User: The target is V-type ATP synthase subunit F from an Acholeplasmataceae bacterium, and the binder is a nanobody. Every structure and every outcome discussed here is computed; no binding has been measured.
Target sequence: MQIEIACIGEREDIILFQGIGITTFVLKDRVDVNQKIDELATSGTKIILVSDIFNEAIAETLERYETKPYPIILSLPLSGVQSEKGLEKIRKDVERAIGINIF
Starting nanobody: QVKLQQSGGGLVQPGGSLRLSCAASESISSKSVLGWYRQAPGNQRELVATIGLLGKINYADSVKGRFTISRDNAKNTVYLQMNNLEPGDTAVYYCNLDATLLGPGGADYWGQGTQVTVSS

Predicted complex (target, then binder):
Amino acid sequence: MQIEIACIGEREDIILFQGIGITTFVLKDRVDVNQKIDELATSGTKIILVSDIFNEAIAETLERYETKPYPIILSLPLSGVQSEKGLEKIRKDVERAIGINIF
Amino acid sequence: QVKLQQSGGGLVQPGGSLRLSCAASESISSKSVLGWYRQAPGNQRELVATIGLLGKINYADSVKGRFTISRDNAKNTVYLQMNNLEPGDTAVYYCNLDATLLGPGGADYWGQGTQVTVSS
């Protein structure tokens, strides 16, 4: 199964993104996150959403993909979210940005 | 700092056509979401059309089949072709360039607005 859009985050509740066709990976170790990004890129994933808690940890990995059309790797602002309602708002923002069911 | 300059609006009879243009002051990132919104007096601003990050285009049900969003990267311009206009399409139309998911400092830019009036 080809993964077109993936989300990597530290929070187990990111599973709500599966409802809009996004494959989720709950990872807490910076080495695991970088390895998953490389695996997804090699398998042809188009968009990788990554929790902003990992921004410093993935800097070198991002440089490897900077000049390539894919994957598009985006920071997801999960670190400040304290509620399910706040997470739902982020999910809707992602839907809009990707162009998934925005009406 | 991106500036969005709109043009192409005006007064048109029902069934007529207009093409709205939105020129960016600098190159538009391929990682930006592009959109057209509209707002009639007394109403909330509503989404009309978007081009998402993967190039997927979406339209509001009320404009499907009549409106077409497109972009010309060489001219840094986004277009909205509006055909078979109805009085209900009367509104101020705004173009939008959304880069907020590109990371810190990503910004949400709006054009100045273009009046479209459909009246017999």
The first design makes two changes, Lys31→Leu and Asp98→Gly. How does it fare?

Expert: It is predicted to bind far worse, so the start remains the best design so far. Counting residues straight along each chain, Lys31 is in the binder's CDR1 and lies against the target's Ile72, while Asp98 in CDR3 forms a salt bridge with the target's Arg96. With both replaced, the prediction settles on no reliable arrangement. Glycine has no side chain to offer Arg96, which may contribute, but the two changes can't be separated.

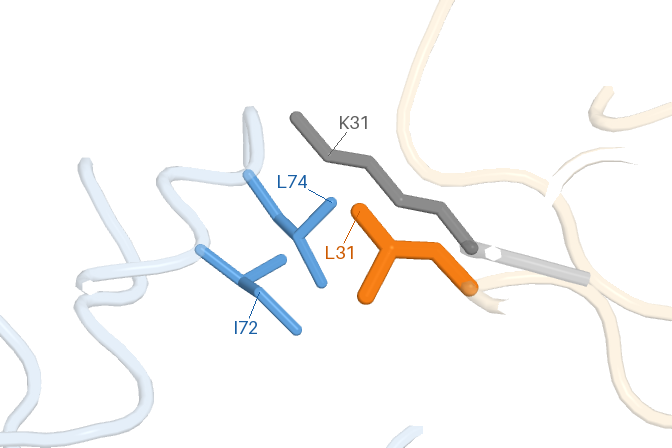
Lys31→Leu laid onto the earlier pose, old side chain gray and new one orange, with the target's Ile72 and Leu74 in blue. The close-ups each come from a single predicted structure, whose polar contacts are dashed; the text counts only contacts that most of the models share.

User: What about Lys31→Met together with Gly52→Trp, again from the start?

Expert: That is a large predicted loss, and neither change is kept. Gly52, in CDR2, sits close to the target's Ala97 and Ile98 with only slight contact. The new side chains have no trustworthy placement. Tryptophan is the bulkiest residue and probably crowds this spot, though Lys31 changes too, so the blame may be shared.

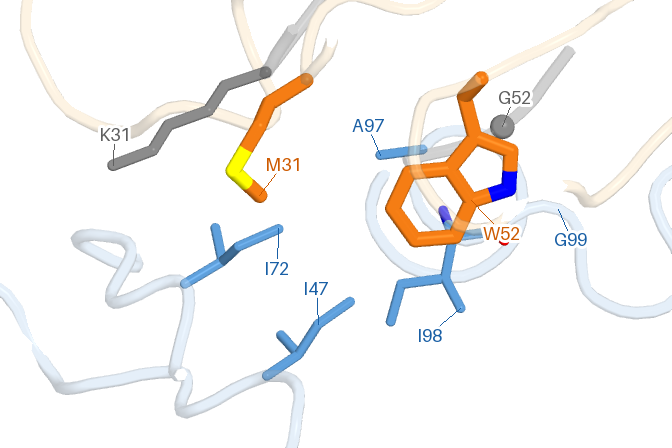
Lys31→Met and Gly52→Trp laid onto the earlier pose, near the target's Ile72, Ala97 and Ile98.

User: Now two other CDR2 positions: Thr50→Gly and Leu54→Ile.

Expert: This design is predicted to bind worse, and the start still leads. Thr50 rests on the target's Ile102 and Leu54 on its Ile47; neither contact can be confirmed afterwards. Glycine removes the side chain that met Ile102, a likely cost. Leucine to isoleucine only reshapes a greasy side chain, and its share is unknown.

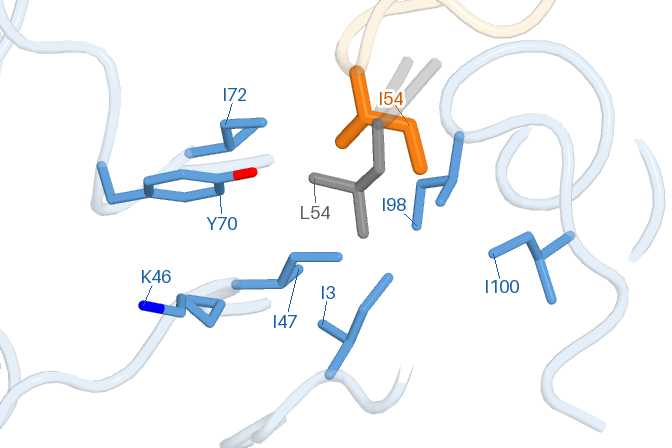
Leu54→Ile beside the target's Ile47, Tyr70 and Ile72.

User: And Thr50→Pro with Tyr59→Phe?

Expert: Another predicted loss, so both residues stay as they were. Thr50 again gives up a contact with the target's Ile102, and Tyr59 begins with just a light touch on Phe103. No dependable interface emerges. Proline stiffens the backbone, which may disturb CDR2, while phenylalanine merely drops tyrosine's hydroxyl. The pair doesn't show which matters more.

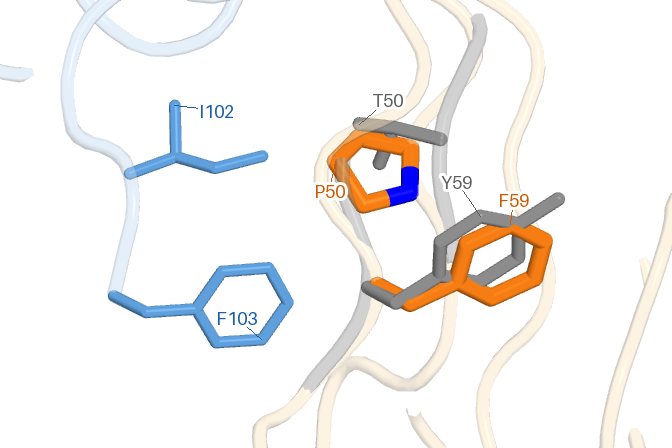
Thr50→Pro and Tyr59→Phe laid onto the earlier pose, near the target's Ile102 and Phe103.

User: Take Gly52→Arg by itself.

Expert: It is predicted to bind worse, and glycine stays. This time the change stands alone, so the loss belongs to position 52. Gly52 lies beside the target's Ala97 and Ile98, and the arginine finds no settled place there. A long, charged side chain is probably a poor fit next to those small and greasy residues.

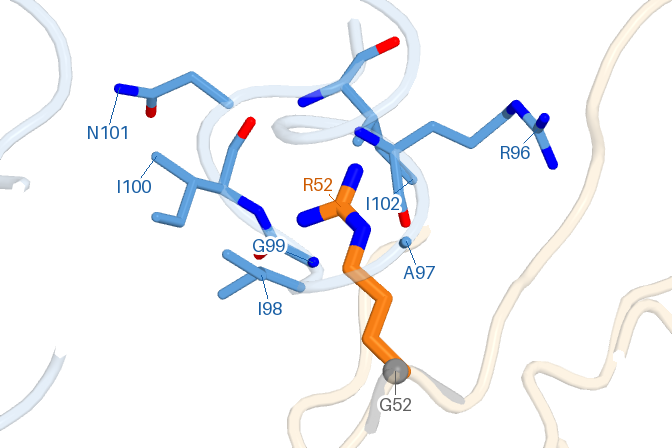
Gly52→Arg laid onto the earlier pose, near the target's Arg96, Ala97 and Ile98.

User: How does Asn58→Ser do?

Expert: It brings a predicted gain and becomes the best design so far. Asn58, in CDR2, has a side-chain hydrogen bond to the backbone of the target's Gly99 and also packs against Ile102 and Phe103. Ser58 loses the hydrogen bond but keeps both greasy contacts, and the binder's Leu53 now reaches the target's Ile47 as well. The smaller polar group may simply suit these greasy neighbors better, although the contacts alone don't prove it.

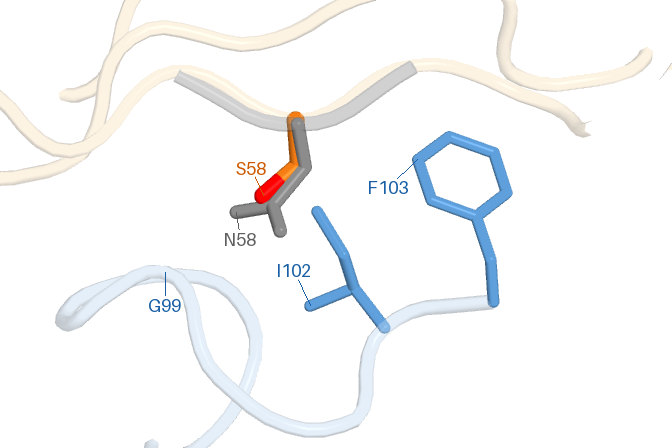
Asn58→Ser beside the target's Gly99, Ile102 and Phe103.

User: With Ser58 in place, what does Asp98→Trp do?

Expert: Very little: predicted binding is about unchanged, so Asp98 stays. The salt bridge to the target's Arg96 disappears, and Trp98 instead covers Leu74, Asp93, Arg96 and Ala97. The binder also shifts. Lys31 gains side-chain hydrogen bonds to the backbone of Tyr65 and Lys68, but Leu47 leaves Phe103 and Thr50 leaves Ile102. A broad aromatic surface seems to make up for the lost charge pairing, with gains and losses roughly canceling.

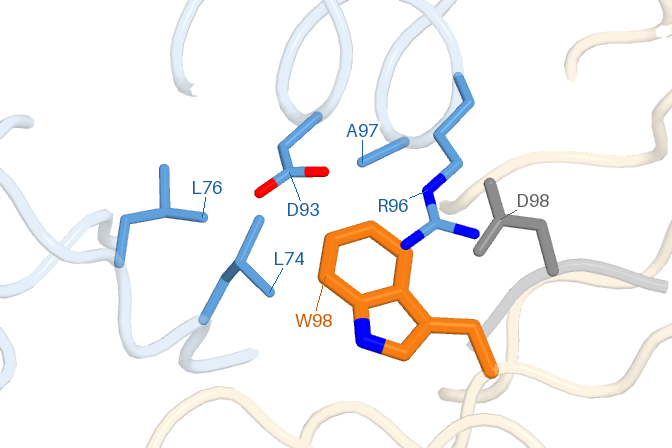
Asp98→Trp beside the target's Leu74, Asp93, Arg96 and Ala97.

User: Next, Leu53→Ser and Tyr59→Phe, still from the Ser58 design.

Expert: The predicted loss is large, and neither change is carried forward. Leu53 in CDR2 packs against the target's Ile47 and Ala97, and its backbone hydrogen-bonds with that of Ala97. After the changes, no firm binding arrangement is found. Serine is small and polar, so it probably cannot fill the greasy space leucine occupied. Tyr59→Phe may add to the damage.

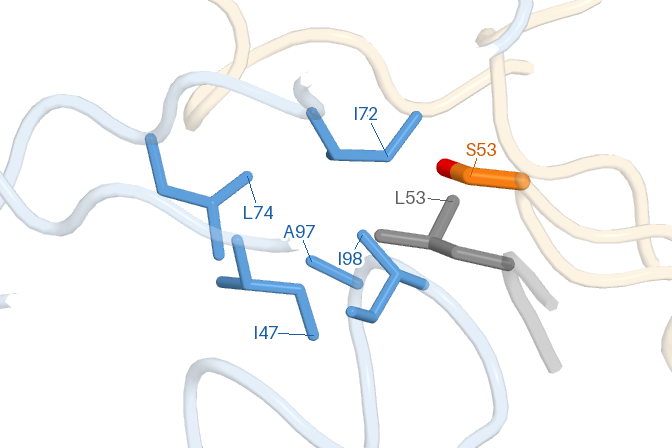
Leu53→Ser beside the target's Ile47, Ile72 and Ala97.

User: What if Leu53 becomes Met while Gly52 becomes Ala?

Expert: The pair is predicted to bind worse, leaving the Ser58 design in front. Met53 keeps the backbone hydrogen bond with the target's Ala97 and touches Leu74 and Ile98, but it no longer meets Ile47. Ala52 makes only light contacts. The binder shifts, and Leu47 and Thr50 lose their hold on Phe103 and Ile102. Methionine is greasy but longer and more flexible than leucine, perhaps a looser fit, though the pair leaves this open.

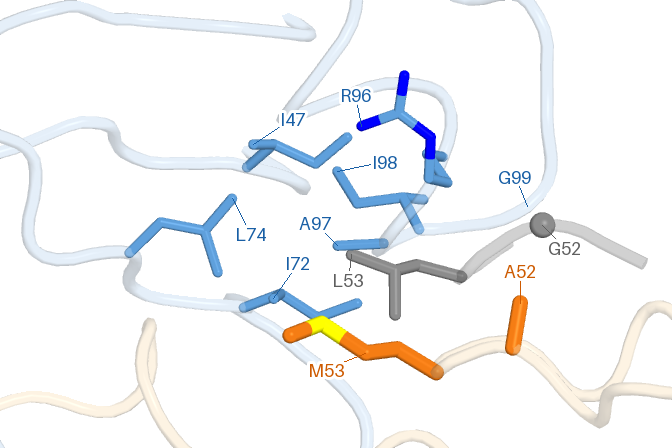
Leu53→Met and Gly52→Ala beside the target's Ile47, Leu74, Ala97 and Ile98.

User: Then Lys56→Arg with Thr100→Pro?

Expert: This design is predicted to bind better, so Arg56 and Pro100 join Ser58 in the best design so far. Position 56, in CDR2, keeps its positive charge and its packing on the target's Gly99. In CDR3, Thr100 had no lasting contact, whereas Pro100 lightly touches Arg96. Proline may help by stiffening the loop, but the contacts barely change and the gain can't be assigned to either residue.

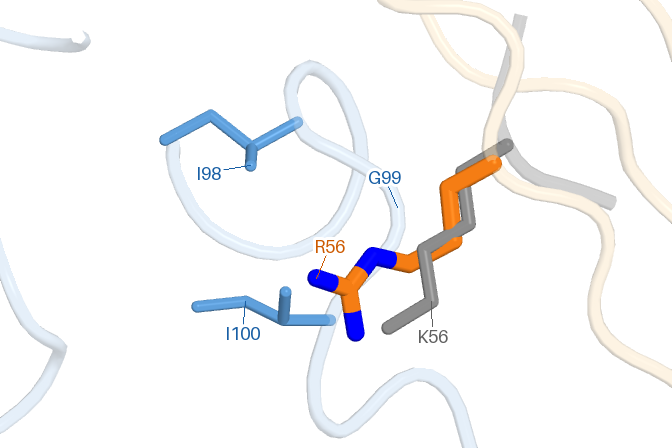
Lys56→Arg beside the target's Ile98, Gly99 and Ile100.

User: On that background, consider Lys31→Tyr and Leu101→Ile.

Expert: It is predicted to bind far worse, and both originals stay. Oddly, the contacts look healthy. Tyr31 stays on the target's Ile72 and adds Leu74, while Ile101 in CDR3 keeps Leu74 and Val94 and adds Ala97. Nothing in this list explains so large a loss, and the two changes aren't separated.

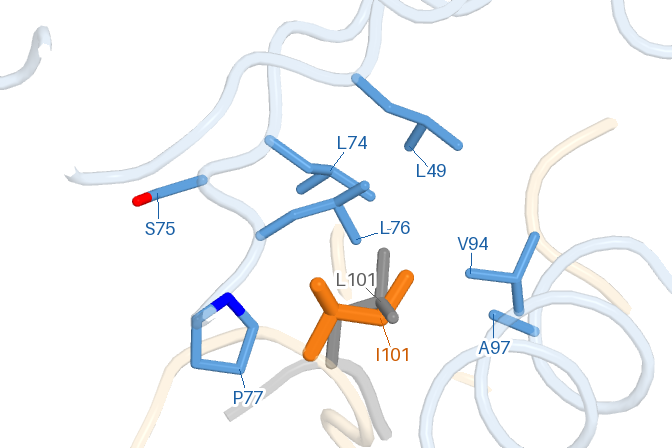
Leu101→Ile beside the target's Leu74, Val94 and Ala97.

User: And Tyr59→Trp alone?

Expert: Also a large predicted loss, so Tyr59 remains. Its light touch on the target's Phe103 vanishes with tryptophan. Losing so small a contact hardly accounts for the result; the extra bulk may disturb CDR2 itself, but that is only an inference.

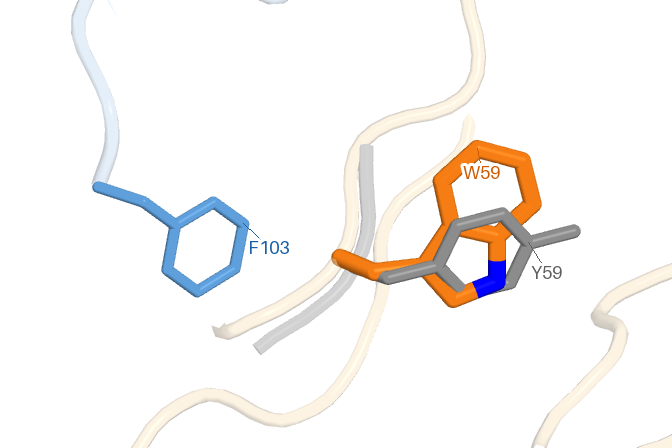
Tyr59→Trp beside the target's Phe103.

User: What happens with Leu54→Tyr and Tyr59→Asn?

Expert: The design is predicted to bind far worse, and nothing is kept. Leu54 packs on the target's Lys46 and Ile47, and Tyr59 again brushes Phe103. Neither new residue can be placed with confidence. Tyrosine is larger than leucine and carries a polar hydroxyl, so it may fit poorly at 54, while asparagine gives up the aromatic ring at 59. Either could be responsible.

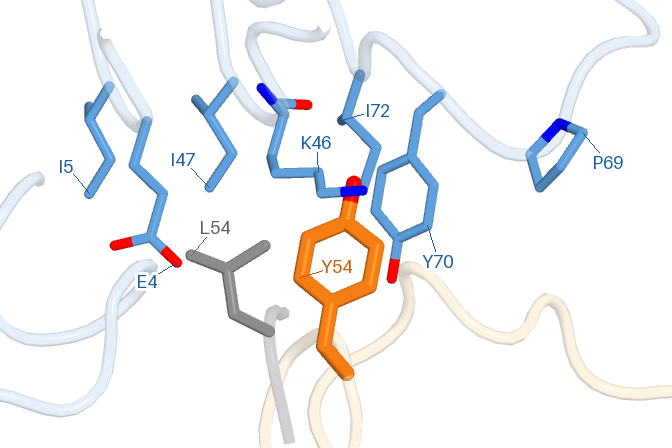
Leu54→Tyr laid onto the earlier pose, near the target's Ile5, Lys46 and Ile47.

User: Now Gly52→Ala without any partner.

Expert: This is a predicted gain, and Ala52 joins Ser58, Arg56 and Pro100 in the best design so far. Glycine only grazed the target's Ala97 and Ile98; alanine packs on Ile98, and the binder's Lys31 also gains contact with Leu74. One added methyl group probably fills a little space without crowding. The earlier loss with Met53 therefore need not be alanine's fault, though the backgrounds differ.

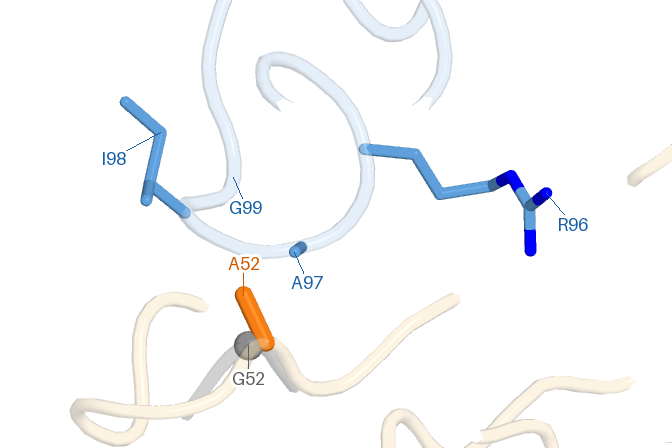
Gly52→Ala beside the target's Ala97, Ile98 and Gly99.

User: From there, how about Ser30→Asn with Asp98→Trp?

Expert: The pair is predicted to bind better, and both changes are carried forward. In CDR1, Ser30 barely met the target's Ile72; Asn30 packs on it and makes a side-chain hydrogen bond to the backbone of Pro69. Trp98 gives up the salt bridge but covers Asp93, Arg96 and Ala97, while the binder's Asp108 now forms a salt bridge with Arg96. That replacement charge may help tryptophan pay off here. Alone, in an earlier background, Trp98 was neutral, so the credit stays shared.

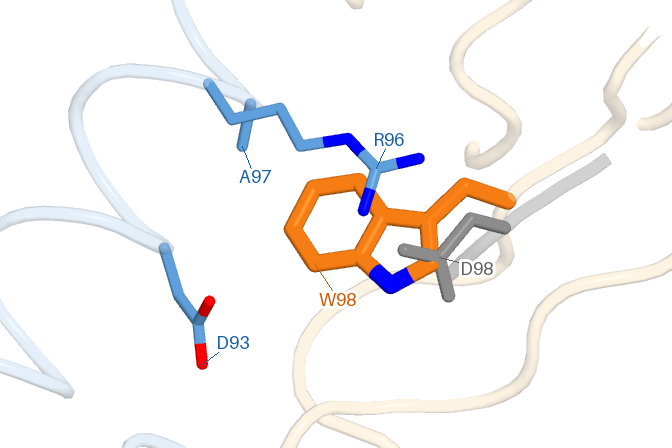
Asp98→Trp beside the target's Asp93, Arg96 and Ala97.

User: Try Leu53→Ile and Asp108→Gly on this design.

Expert: A large predicted loss follows, and both residues are retained. Leu53 now packs on the target's Ile47, Ile72 and Ala97, and Asp108 pairs with Arg96. The changed design has no convincing pose. Glycine cannot supply the negative charge that Arg96 meets, a plausible cost, but the isoleucine may matter just as much.

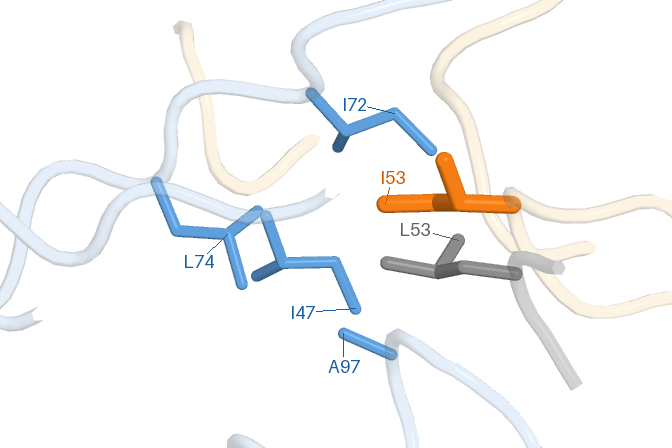
Leu53→Ile beside the target's Ile47, Ile72 and Ala97.

User: And Leu53→Ile with Asp108 left alone?

Expert: It is still predicted to bind far worse, so Leu53 stays. Ile53 keeps the backbone hydrogen bond with the target's Ala97 and its packing on Ala97 and Ile72, but loses Ile47. The binder shifts, costing Asn30 its hydrogen bond to Pro69 and Leu47 its contact with Phe103. New Lys31 hydrogen bonds to the backbone of Tyr65 and Pro71 don't compensate. Isoleucine branches closer to the backbone than leucine, which probably spoils the fit.

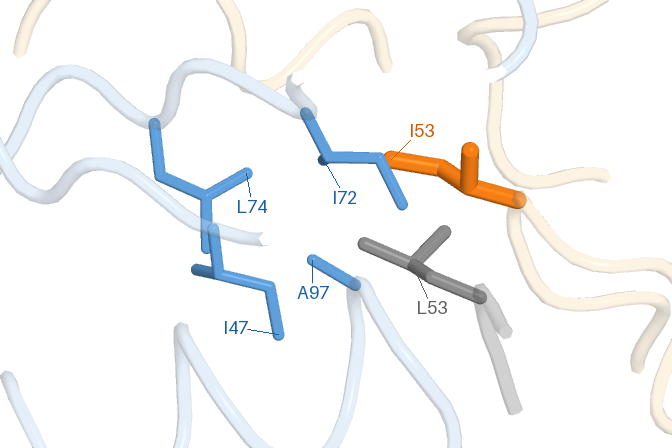
Leu53→Ile, as a single change, beside the target's Ile47, Ile72 and Ala97.

User: Which design comes out on top?

Expert: The one carrying Ser30→Asn, Gly52→Ala, Lys56→Arg, Asn58→Ser, Asp98→Trp and Thr100→Pro. It is predicted to bind far better than the start.
Final nanobody: QVKLQQSGGGLVQPGGSLRLSCAASESISNKSVLGWYRQAPGNQRELVATIALLGRISYADSVKGRFTISRDNAKNTVYLQMNNLEPGDTAVYYCNLWAPLLGPGGADYWGQGTQVTVSS

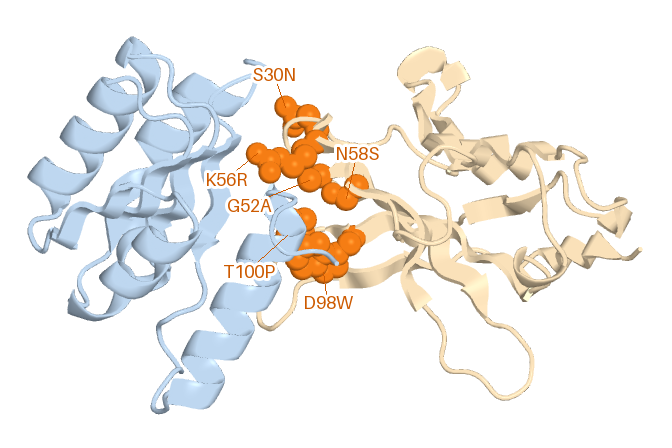
The whole final complex, with the target pale blue, the binder pale orange and the side chains that differ from the start shown as orange spheres.

User: So what does this target want from a binder?

Expert: The predictions favor a greasy CDR2 centered on Leu53, which fills the space by the target's Ile47, Ile72 and Ala97. Serine, methionine and isoleucine all fare worse there, and isoleucine does so even alone. Leu54 extends this surface over Ile5 and Ile47; its replacements also lose, but only in pairs.

Position 52 needs something tiny. Alanine alone gains, arginine alone loses, and tryptophan loses alongside another change. At 58, a small serine against Ile102 and Phe103 is favored over asparagine, despite the lost hydrogen bond. Tyr59 is best left alone: tryptophan fails by itself, and phenylalanine and asparagine fail in company. Thr50 also looks worth keeping, though glycine and proline were tried only in pairs.

Around the target's Arg96, the favored combination is a broad aromatic at 98 with a negative charge at 108. Trp98 helps only in the design that also brings Asn30, and the value of Asp108 is never isolated. Asn30 itself suits the edge near Pro69 and Ile72. Arg56 and Pro100 are favored as a pair.

Lys31 is safest unchanged, since every design that replaces it loses badly, always with a second change. Leu101 carries the same doubt. Above all, avoid bulk at 52 and any reshaping of Leu53; and since good-looking contacts can still accompany a large predicted loss, don't judge a change by its contacts alone.